The starting design is a 68-residue minibinder that lays two helices against its target, a bacterial response regulator.

Target sequence: MKILIVEDEKISQKKMEIILSKYGCCYAIANGAIALSMFQKAWNERSPFDIITLDITLHEMPGTEVLLKIREIEDELKIPSPLRAKIIMVTSHTDRDNINAAITAGANDYLVKPFSEATIVKCLKKLYIKHIQEAFPEQP

Starting binder: QRPKLKEGLTKEDRKEIARRQKILKPMAKKILKLLDEAKTKKEPEKVFKKVNEYKRMRRELHYMKYEP

Every structure and binding outcome here comes from computed models of the complex, not from measurement.

On the binder's first helix, Ala28, Ile31, Leu32 and Leu35 cover a hydrophobic stretch formed by target Tyr128, Ile129, Ile132 and Phe136. On its second, Phe48 nestles among target Tyr23, Val121, Leu124, Lys125 and Tyr128, while binder Lys55 and Arg59 form salt bridges with target Asp50. Each variant mutates the running best binder, initially this design.

## Variant 1: Phe48Tyr/Tyr54Phe/Lys55Glu

Problem: In what direction, if any, would Phe48Tyr/Tyr54Phe/Lys55Glu move predicted binding?

Solution: Downward, with no reliable placement on the target. Tyr48 brings a hydroxyl to a largely hydrophobic pocket, Phe54 removes one near target Ile132, and Glu55 puts negative charge beside target Asp50. Repulsion is plausible, but the effects cannot be separated.

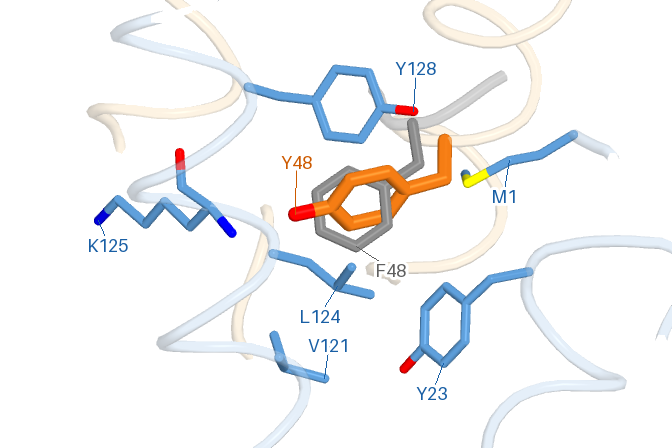
Phe48Tyr, with the old side chain gray, the new one orange, and target residues including Tyr23 and Tyr128 blue. Dashes in these pictures mark polar contacts in a single prediction; some don't hold up in repeat predictions, and the text doesn't count them.

## Variant 2: Ala28Leu/Leu32Phe/His62Met

Problem: Would Ala28Leu/Leu32Phe/His62Met bind less well than the running best?

Solution: Yes, it is predicted to, and its position becomes uncertain. Leu28 and Phe32 may crowd the first helix against target Ile132 and Phe136, while Met62 replaces a ring that rests on target Pro80 and Leu83.

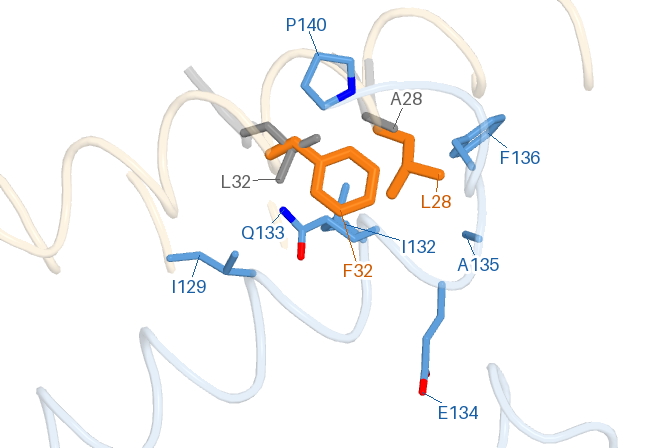
Leu32Phe and Ala28Leu, overlaid on the earlier design's pose, with target Ile129, Ile132 and Phe136.

## Variant 3: His62Leu

Problem: Does His62Leu hurt or help predicted binding?

Solution: Neither. Leucine keeps the contact with target Leu83 and gives up target Pro80, suggesting that the histidine ring is dispensable. With nothing gained, His62 stays.

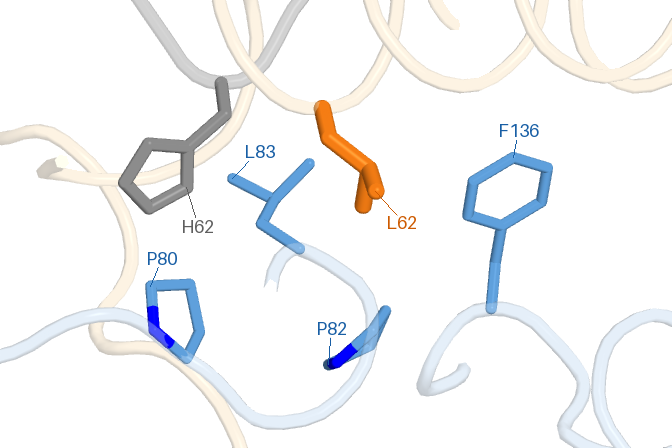
His62Leu beside target Pro80 and Leu83.

## Variant 4: Leu24Ile/Phe48Met

Problem: Which tag fits the prediction for Leu24Ile/Phe48Met: better, worse or tie?

Solution: Worse, and no convincing complex emerges. Binder Leu24 only grazes target Phe136, whereas binder Phe48 fills a pocket. Trading that flat ring for a flexible chain is the likelier cause, though it is not tested alone.

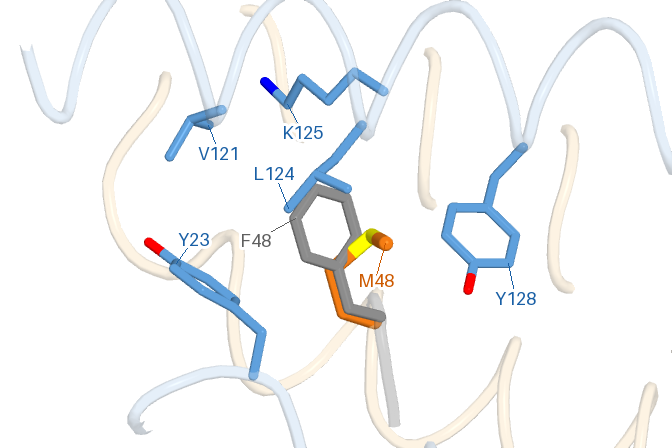
Phe48Met among target Tyr23, Val121 and Tyr128.

## Variant 5: Leu24Glu/Val51Leu/Arg59Gln

Problem: Does Leu24Glu/Val51Leu/Arg59Gln reduce affinity?

Solution: Yes, computed affinity falls, and the binder's placement is unreliable. Glu24 adds charge at the rim, Leu51 adds bulk by target Tyr128, and neutral Gln59 cannot keep the salt bridge to target Asp50. Any of these could contribute.

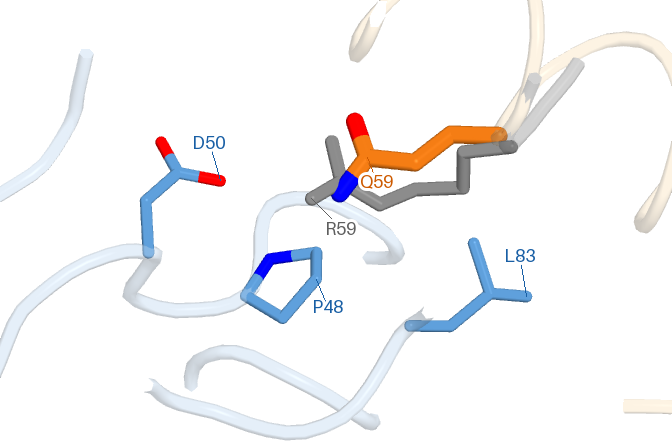
Arg59Gln near target Pro48, Asp50 and Leu83.

## Variant 6: Lys41Ala/Pro44Leu

Problem: Should we worry that Lys41Ala/Pro44Leu might wreck binding?

Solution: No, predicted binding improves, and this becomes the running best. Where binder Pro44 reaches only target Val121, leucine also reaches target Tyr23 and Lys125. Ala41 sits against target Glu117, replacing a lysine that skims target Lys125. Fuller hydrophobic packing and less crowding of positive charges may both help.

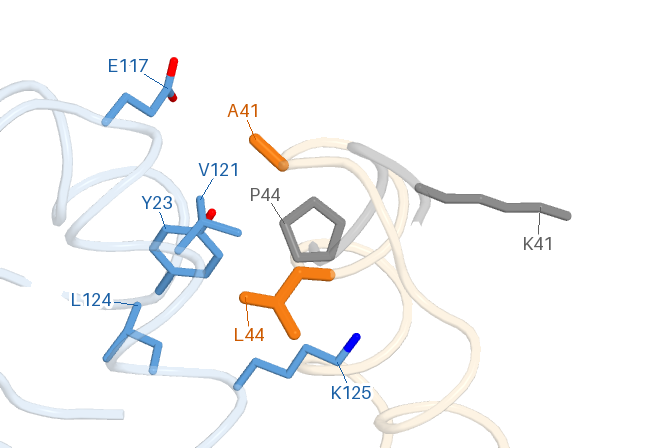
Pro44Leu and Lys41Ala with target Tyr23, Glu117, Val121 and Lys125.

## Variant 7: Lys25Trp

Problem: Which way, if at all, would Lys25Trp move modelled binding?

Solution: It stays put. Lysine lies against target Phe136, while tryptophan meets target Gln139 instead, apparently an even trade. Lys25 remains.

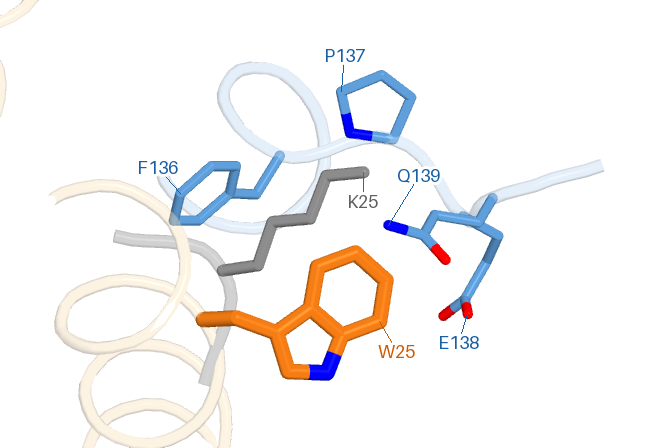
Lys25Trp near target Phe136 and Gln139.

## Variant 8: Lys25Arg

Problem: Would Lys25Arg bind less well than the running best?

Solution: No, about as well in the prediction, so it is not kept. Arginine leaves target Phe136 and merely brushes target Pro137, suggesting that the lysine's contact contributes little.

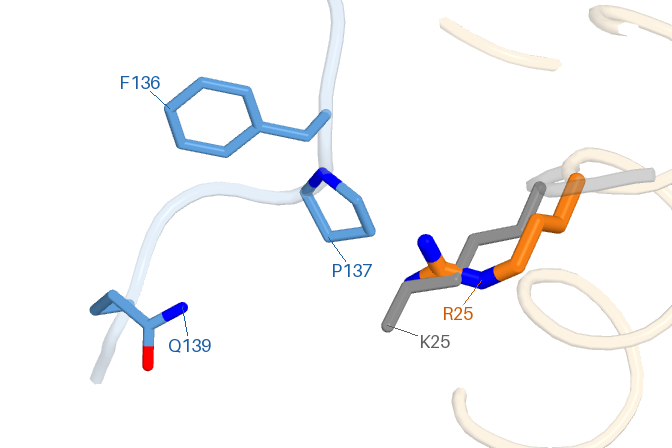
Lys25Arg near target Phe136 and Pro137.

## Variant 9: Ala38Glu/Phe48Tyr/Arg58Lys

Problem: Does Ala38Glu/Phe48Tyr/Arg58Lys hurt or help predicted binding?

Solution: It hurts badly, leaving no trustworthy pose. Glu38 alters a loop whose backbone hydrogen-bonds to target Lys125, Tyr48 again makes the pocket's ring more polar, and Lys58 shortens a positive side chain. The blame cannot be assigned to one mutation.

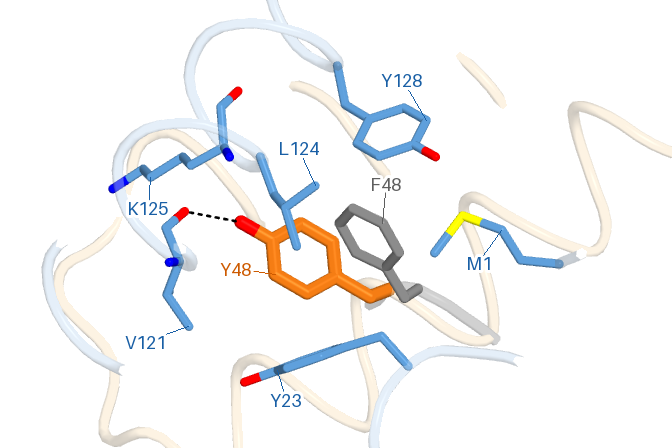
Phe48Tyr among target Met1, Tyr23 and Tyr128.

## Variant 10: Lys29Val/Tyr63Asp

Problem: Is Lys29Val/Tyr63Asp predicted to be better, worse or tied?

Solution: Worse. Binder Lys29 leans on target Phe136 and binder Tyr63 on target Arg46, and neither shorter replacement holds a steady contact. Reach seems to matter at one or both sites.

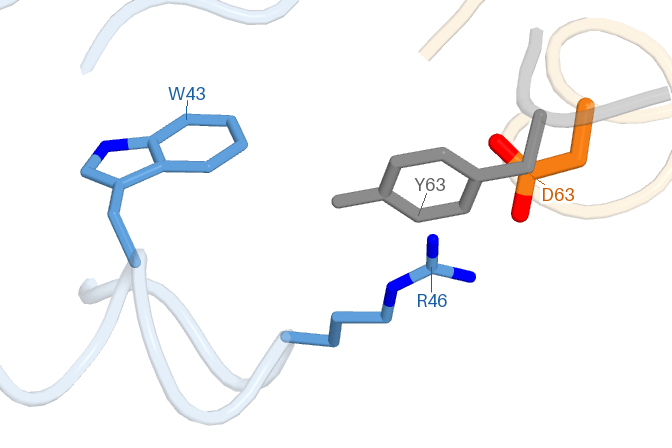
Tyr63Asp with target Trp43 and Arg46.

## Variant 11: Ala28Ile/Lys55Trp/Tyr63Val

Problem: Does Ala28Ile/Lys55Trp/Tyr63Val reduce affinity?

Solution: Yes, predicted affinity drops sharply, with no dependable pose. Bulky Trp55 replaces a lysine that bonds with target Asp50 and Tyr128, Ile28 may crowd target Phe136, and Val63 removes the ring beside target Arg46. Poor fit is a reasonable guess.

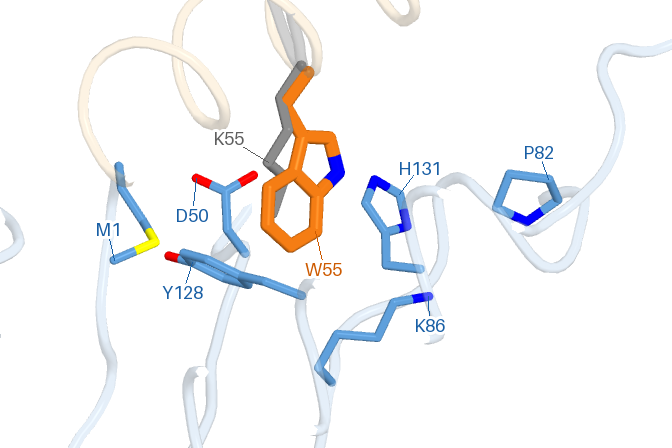
Lys55Trp near target Asp50, Tyr128 and His131.

## Variant 12: Glu45Arg/Phe48Tyr/Arg59Gln

Problem: Is there reason to fear that Glu45Arg/Phe48Tyr/Arg59Gln spoils binding?

Solution: Yes, binding is predicted to worsen. Tyr48 gains hydrogen bonds to the backbone of target Val121 and Lys125, and Arg45 forms a salt bridge with target Glu117. However, that arginine also approaches positive target Lys22, Gln59 loses the bridge to target Asp50, and binder Leu44 slips off target Tyr23. Those costs apparently outweigh the new bonds.

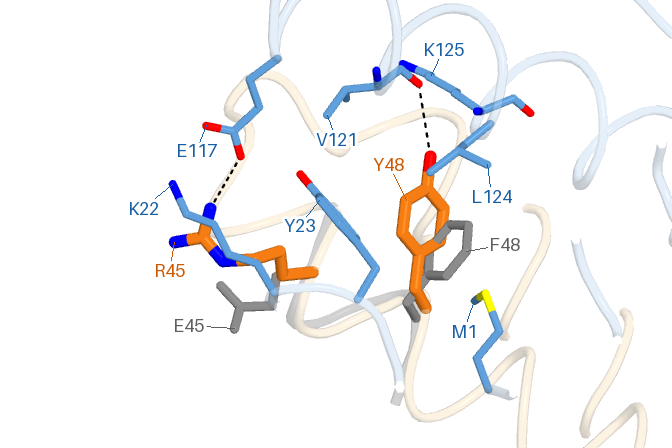
Phe48Tyr and Glu45Arg with target Lys22, Glu117, Val121 and Lys125.

## Variant 13: Asp36Lys

Problem: In what direction, if any, would Asp36Lys shift computed binding?

Solution: Upward, making this the running best. At the end of the first helix, position 36 keeps its backbone hydrogen bond to target Lys125 and now also touches target Ile129. Lysine's long hydrocarbon stem probably suits that nonpolar neighbor better than short, charged aspartate does.

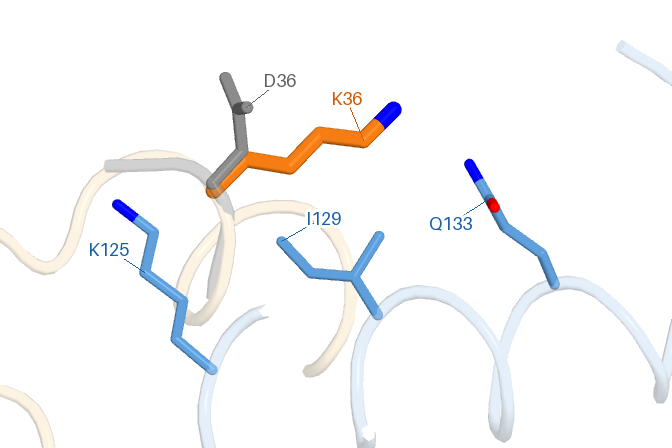
Asp36Lys beside target Lys125 and Ile129.

## Variant 14: Ala28Thr/Glu45Asp/Tyr54Trp

Problem: Would Ala28Thr/Glu45Asp/Tyr54Trp bind less well than the running best?

Solution: Yes, far less well, by prediction. Thr28 still meets target Phe136, and Trp54 spreads from target Ile132 onto His131, but Asp45 hardly reaches target Lys22. Binder Lys36, Ala41 and Leu44 lose their respective contacts with target Lys125, Glu117 and Tyr23, perhaps because added bulk shifts the helices.

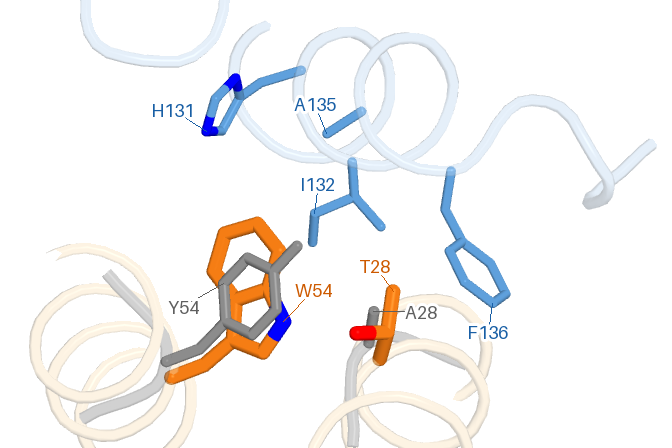
Tyr54Trp and Ala28Thr with target His131, Ile132 and Phe136.

## Variant 15: Gln1Asn

Problem: Does Gln1Asn hurt or help modelled binding?

Solution: Neither, so the running best stands. The binder's terminal glutamine only skims target Lys78 and asparagine finds no lasting partner, so little seems to be at stake.

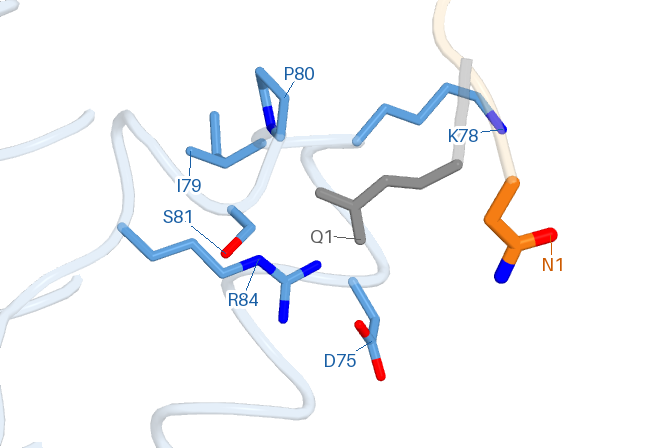
Gln1Asn near target Asp75 and Lys78.

## Variant 16: Gln1Asn/Lys25Met/Glu45Ala

Problem: Better, worse or tie: what is the prediction for Gln1Asn/Lys25Met/Glu45Ala?

Solution: Better, and all three mutations carry forward. Ala45 lies against target Lys22 and Tyr23, where glutamate meets only the lysine. Met25 preserves the contact with target Phe136, and Asn1 has no stable partner. Nonpolar side chains beside these aromatic rings may explain the gain, though neither is isolated.

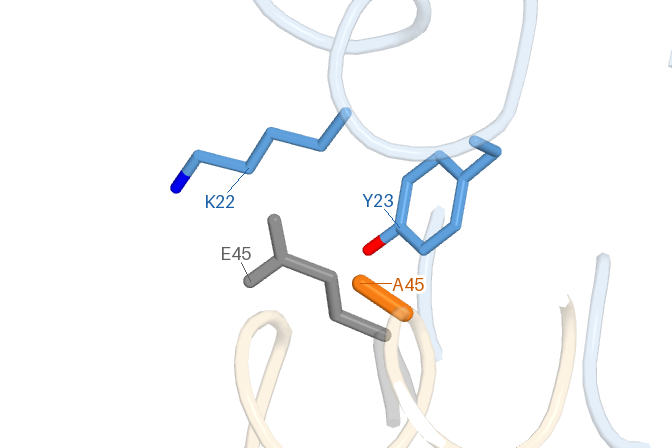
Glu45Ala beside target Lys22 and Tyr23.

## Variant 17: Leu44Phe/Ala45Glu/His62Phe

Problem: Does Leu44Phe/Ala45Glu/His62Phe reduce affinity?

Solution: No, predicted affinity seems steady, and the running best is unchanged. Phe44 adds target Leu124 to leucine's contacts, Glu45 lets go of target Lys22, and Phe62 keeps histidine's partners. Hydrogen bonds to target Lys125 and Tyr128 disappear elsewhere, so gains and losses may cancel.

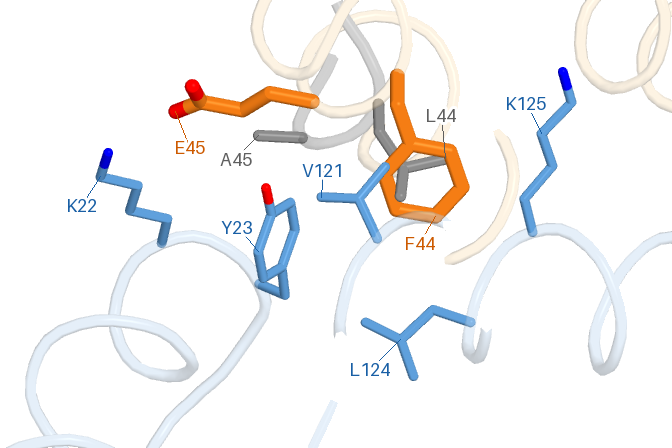
Leu44Phe and Ala45Glu with target Lys22, Tyr23 and Leu124.

## Variant 18: Ile23Lys/Lys36Leu/Lys55Met

Problem: Should we worry that Ile23Lys/Lys36Leu/Lys55Met might damage binding?

Solution: No, binding is expected to strengthen, and this becomes the running best. Met55 trades lysine's bonds with target Asp50 and Tyr128 for packing against target Leu83 and His131, and binder Arg59 also reaches that leucine. Leu36 retains its predecessor's contacts with target Lys125 and Ile129, while binder position 23 stays off the interface. Hydrophobic packing may more than repay the lost salt bridge, but no single mutation can claim the gain.

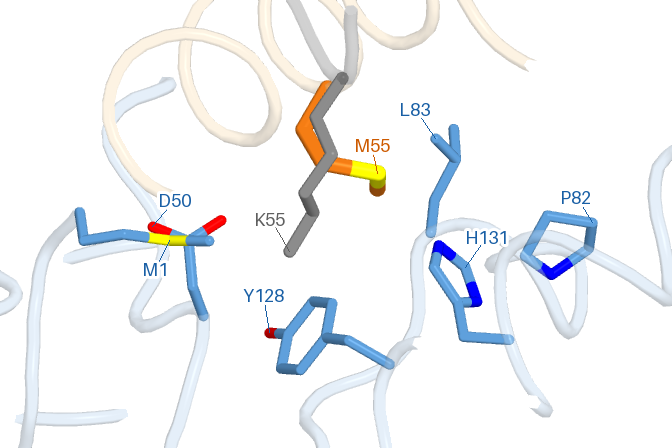
Lys55Met among target Asp50, Leu83, Tyr128 and His131.

## Variant 19: Ile31Ala/Asn52Phe

Problem: Which way, if at all, would Ile31Ala/Asn52Phe move predicted binding?

Solution: Downward. Ala31 scarcely reaches target Ile132, which the larger isoleucine rests against. Phe52 touches target Met1 and Tyr128 but cannot make asparagine's hydrogen bond to the Met1 backbone. Binder Leu44, Ala45 and Phe48 also shed contacts, so a gap on one helix and crowding on the other may both contribute.

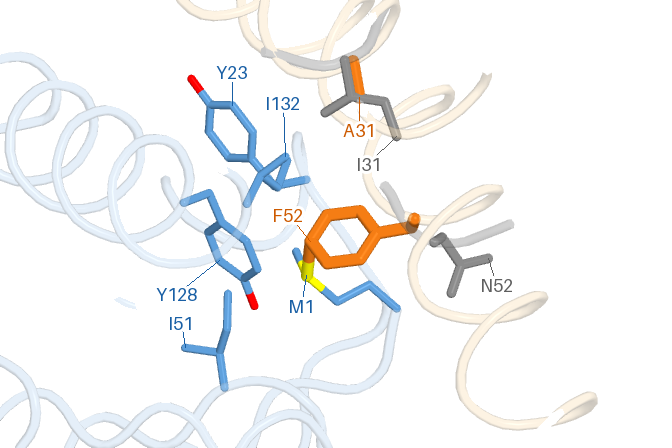
Asn52Phe and Ile31Ala with target Met1, Tyr128 and Ile132.

## The overall best

Variant 18 is the overall best, with a confidently modelled interface and far better predicted binding than the start. It carries Gln1Asn/Ile23Lys/Lys25Met/Asp36Leu/Lys41Ala/Pro44Leu/Glu45Ala/Lys55Met.

Final binder: NRPKLKEGLTKEDRKEIARRQKKLMPMAKKILKLLLEAKTAKELAKVFKKVNEYMRMRRELHYMKYEP

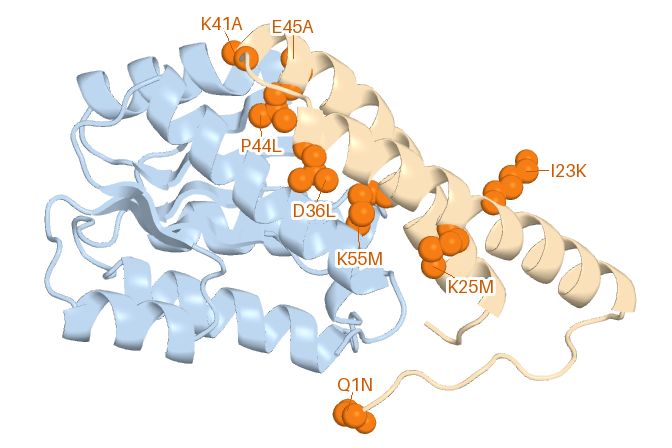
The final complex, with the target pale blue, the binder pale orange, and side chains that differ from the start as orange spheres.

## What this target wants

The predictions favor a closely fitted, mostly hydrophobic face. On the binder's second helix, that means phenylalanine at 48 between target Tyr23 and Tyr128, and a substantial nonpolar residue at 44 over target Val121. Alanines at 41 and 45 and methionine at 55 belong to improving combinations. On the first helix, the favored pattern is small Ala28 beside aliphatic Ile31, Leu32 and Leu35, with enough hydrocarbon at 36 to reach target Ile129.

The best models also keep binder Asn52 bonded to the backbone of target Met1, binder Arg59 paired with target Asp50, and the long reach of binder Lys29 and Tyr63. Binder positions 1, 25 and 62 appear more forgiving.

The predictions argue against replacing Phe48, enlarging Ala28, neutralizing Arg59, shrinking Tyr63, or placing glutamate or tryptophan at 55, although each warning rests on combined mutations. They favor added hydrophobic contact where the surrounding fit is preserved.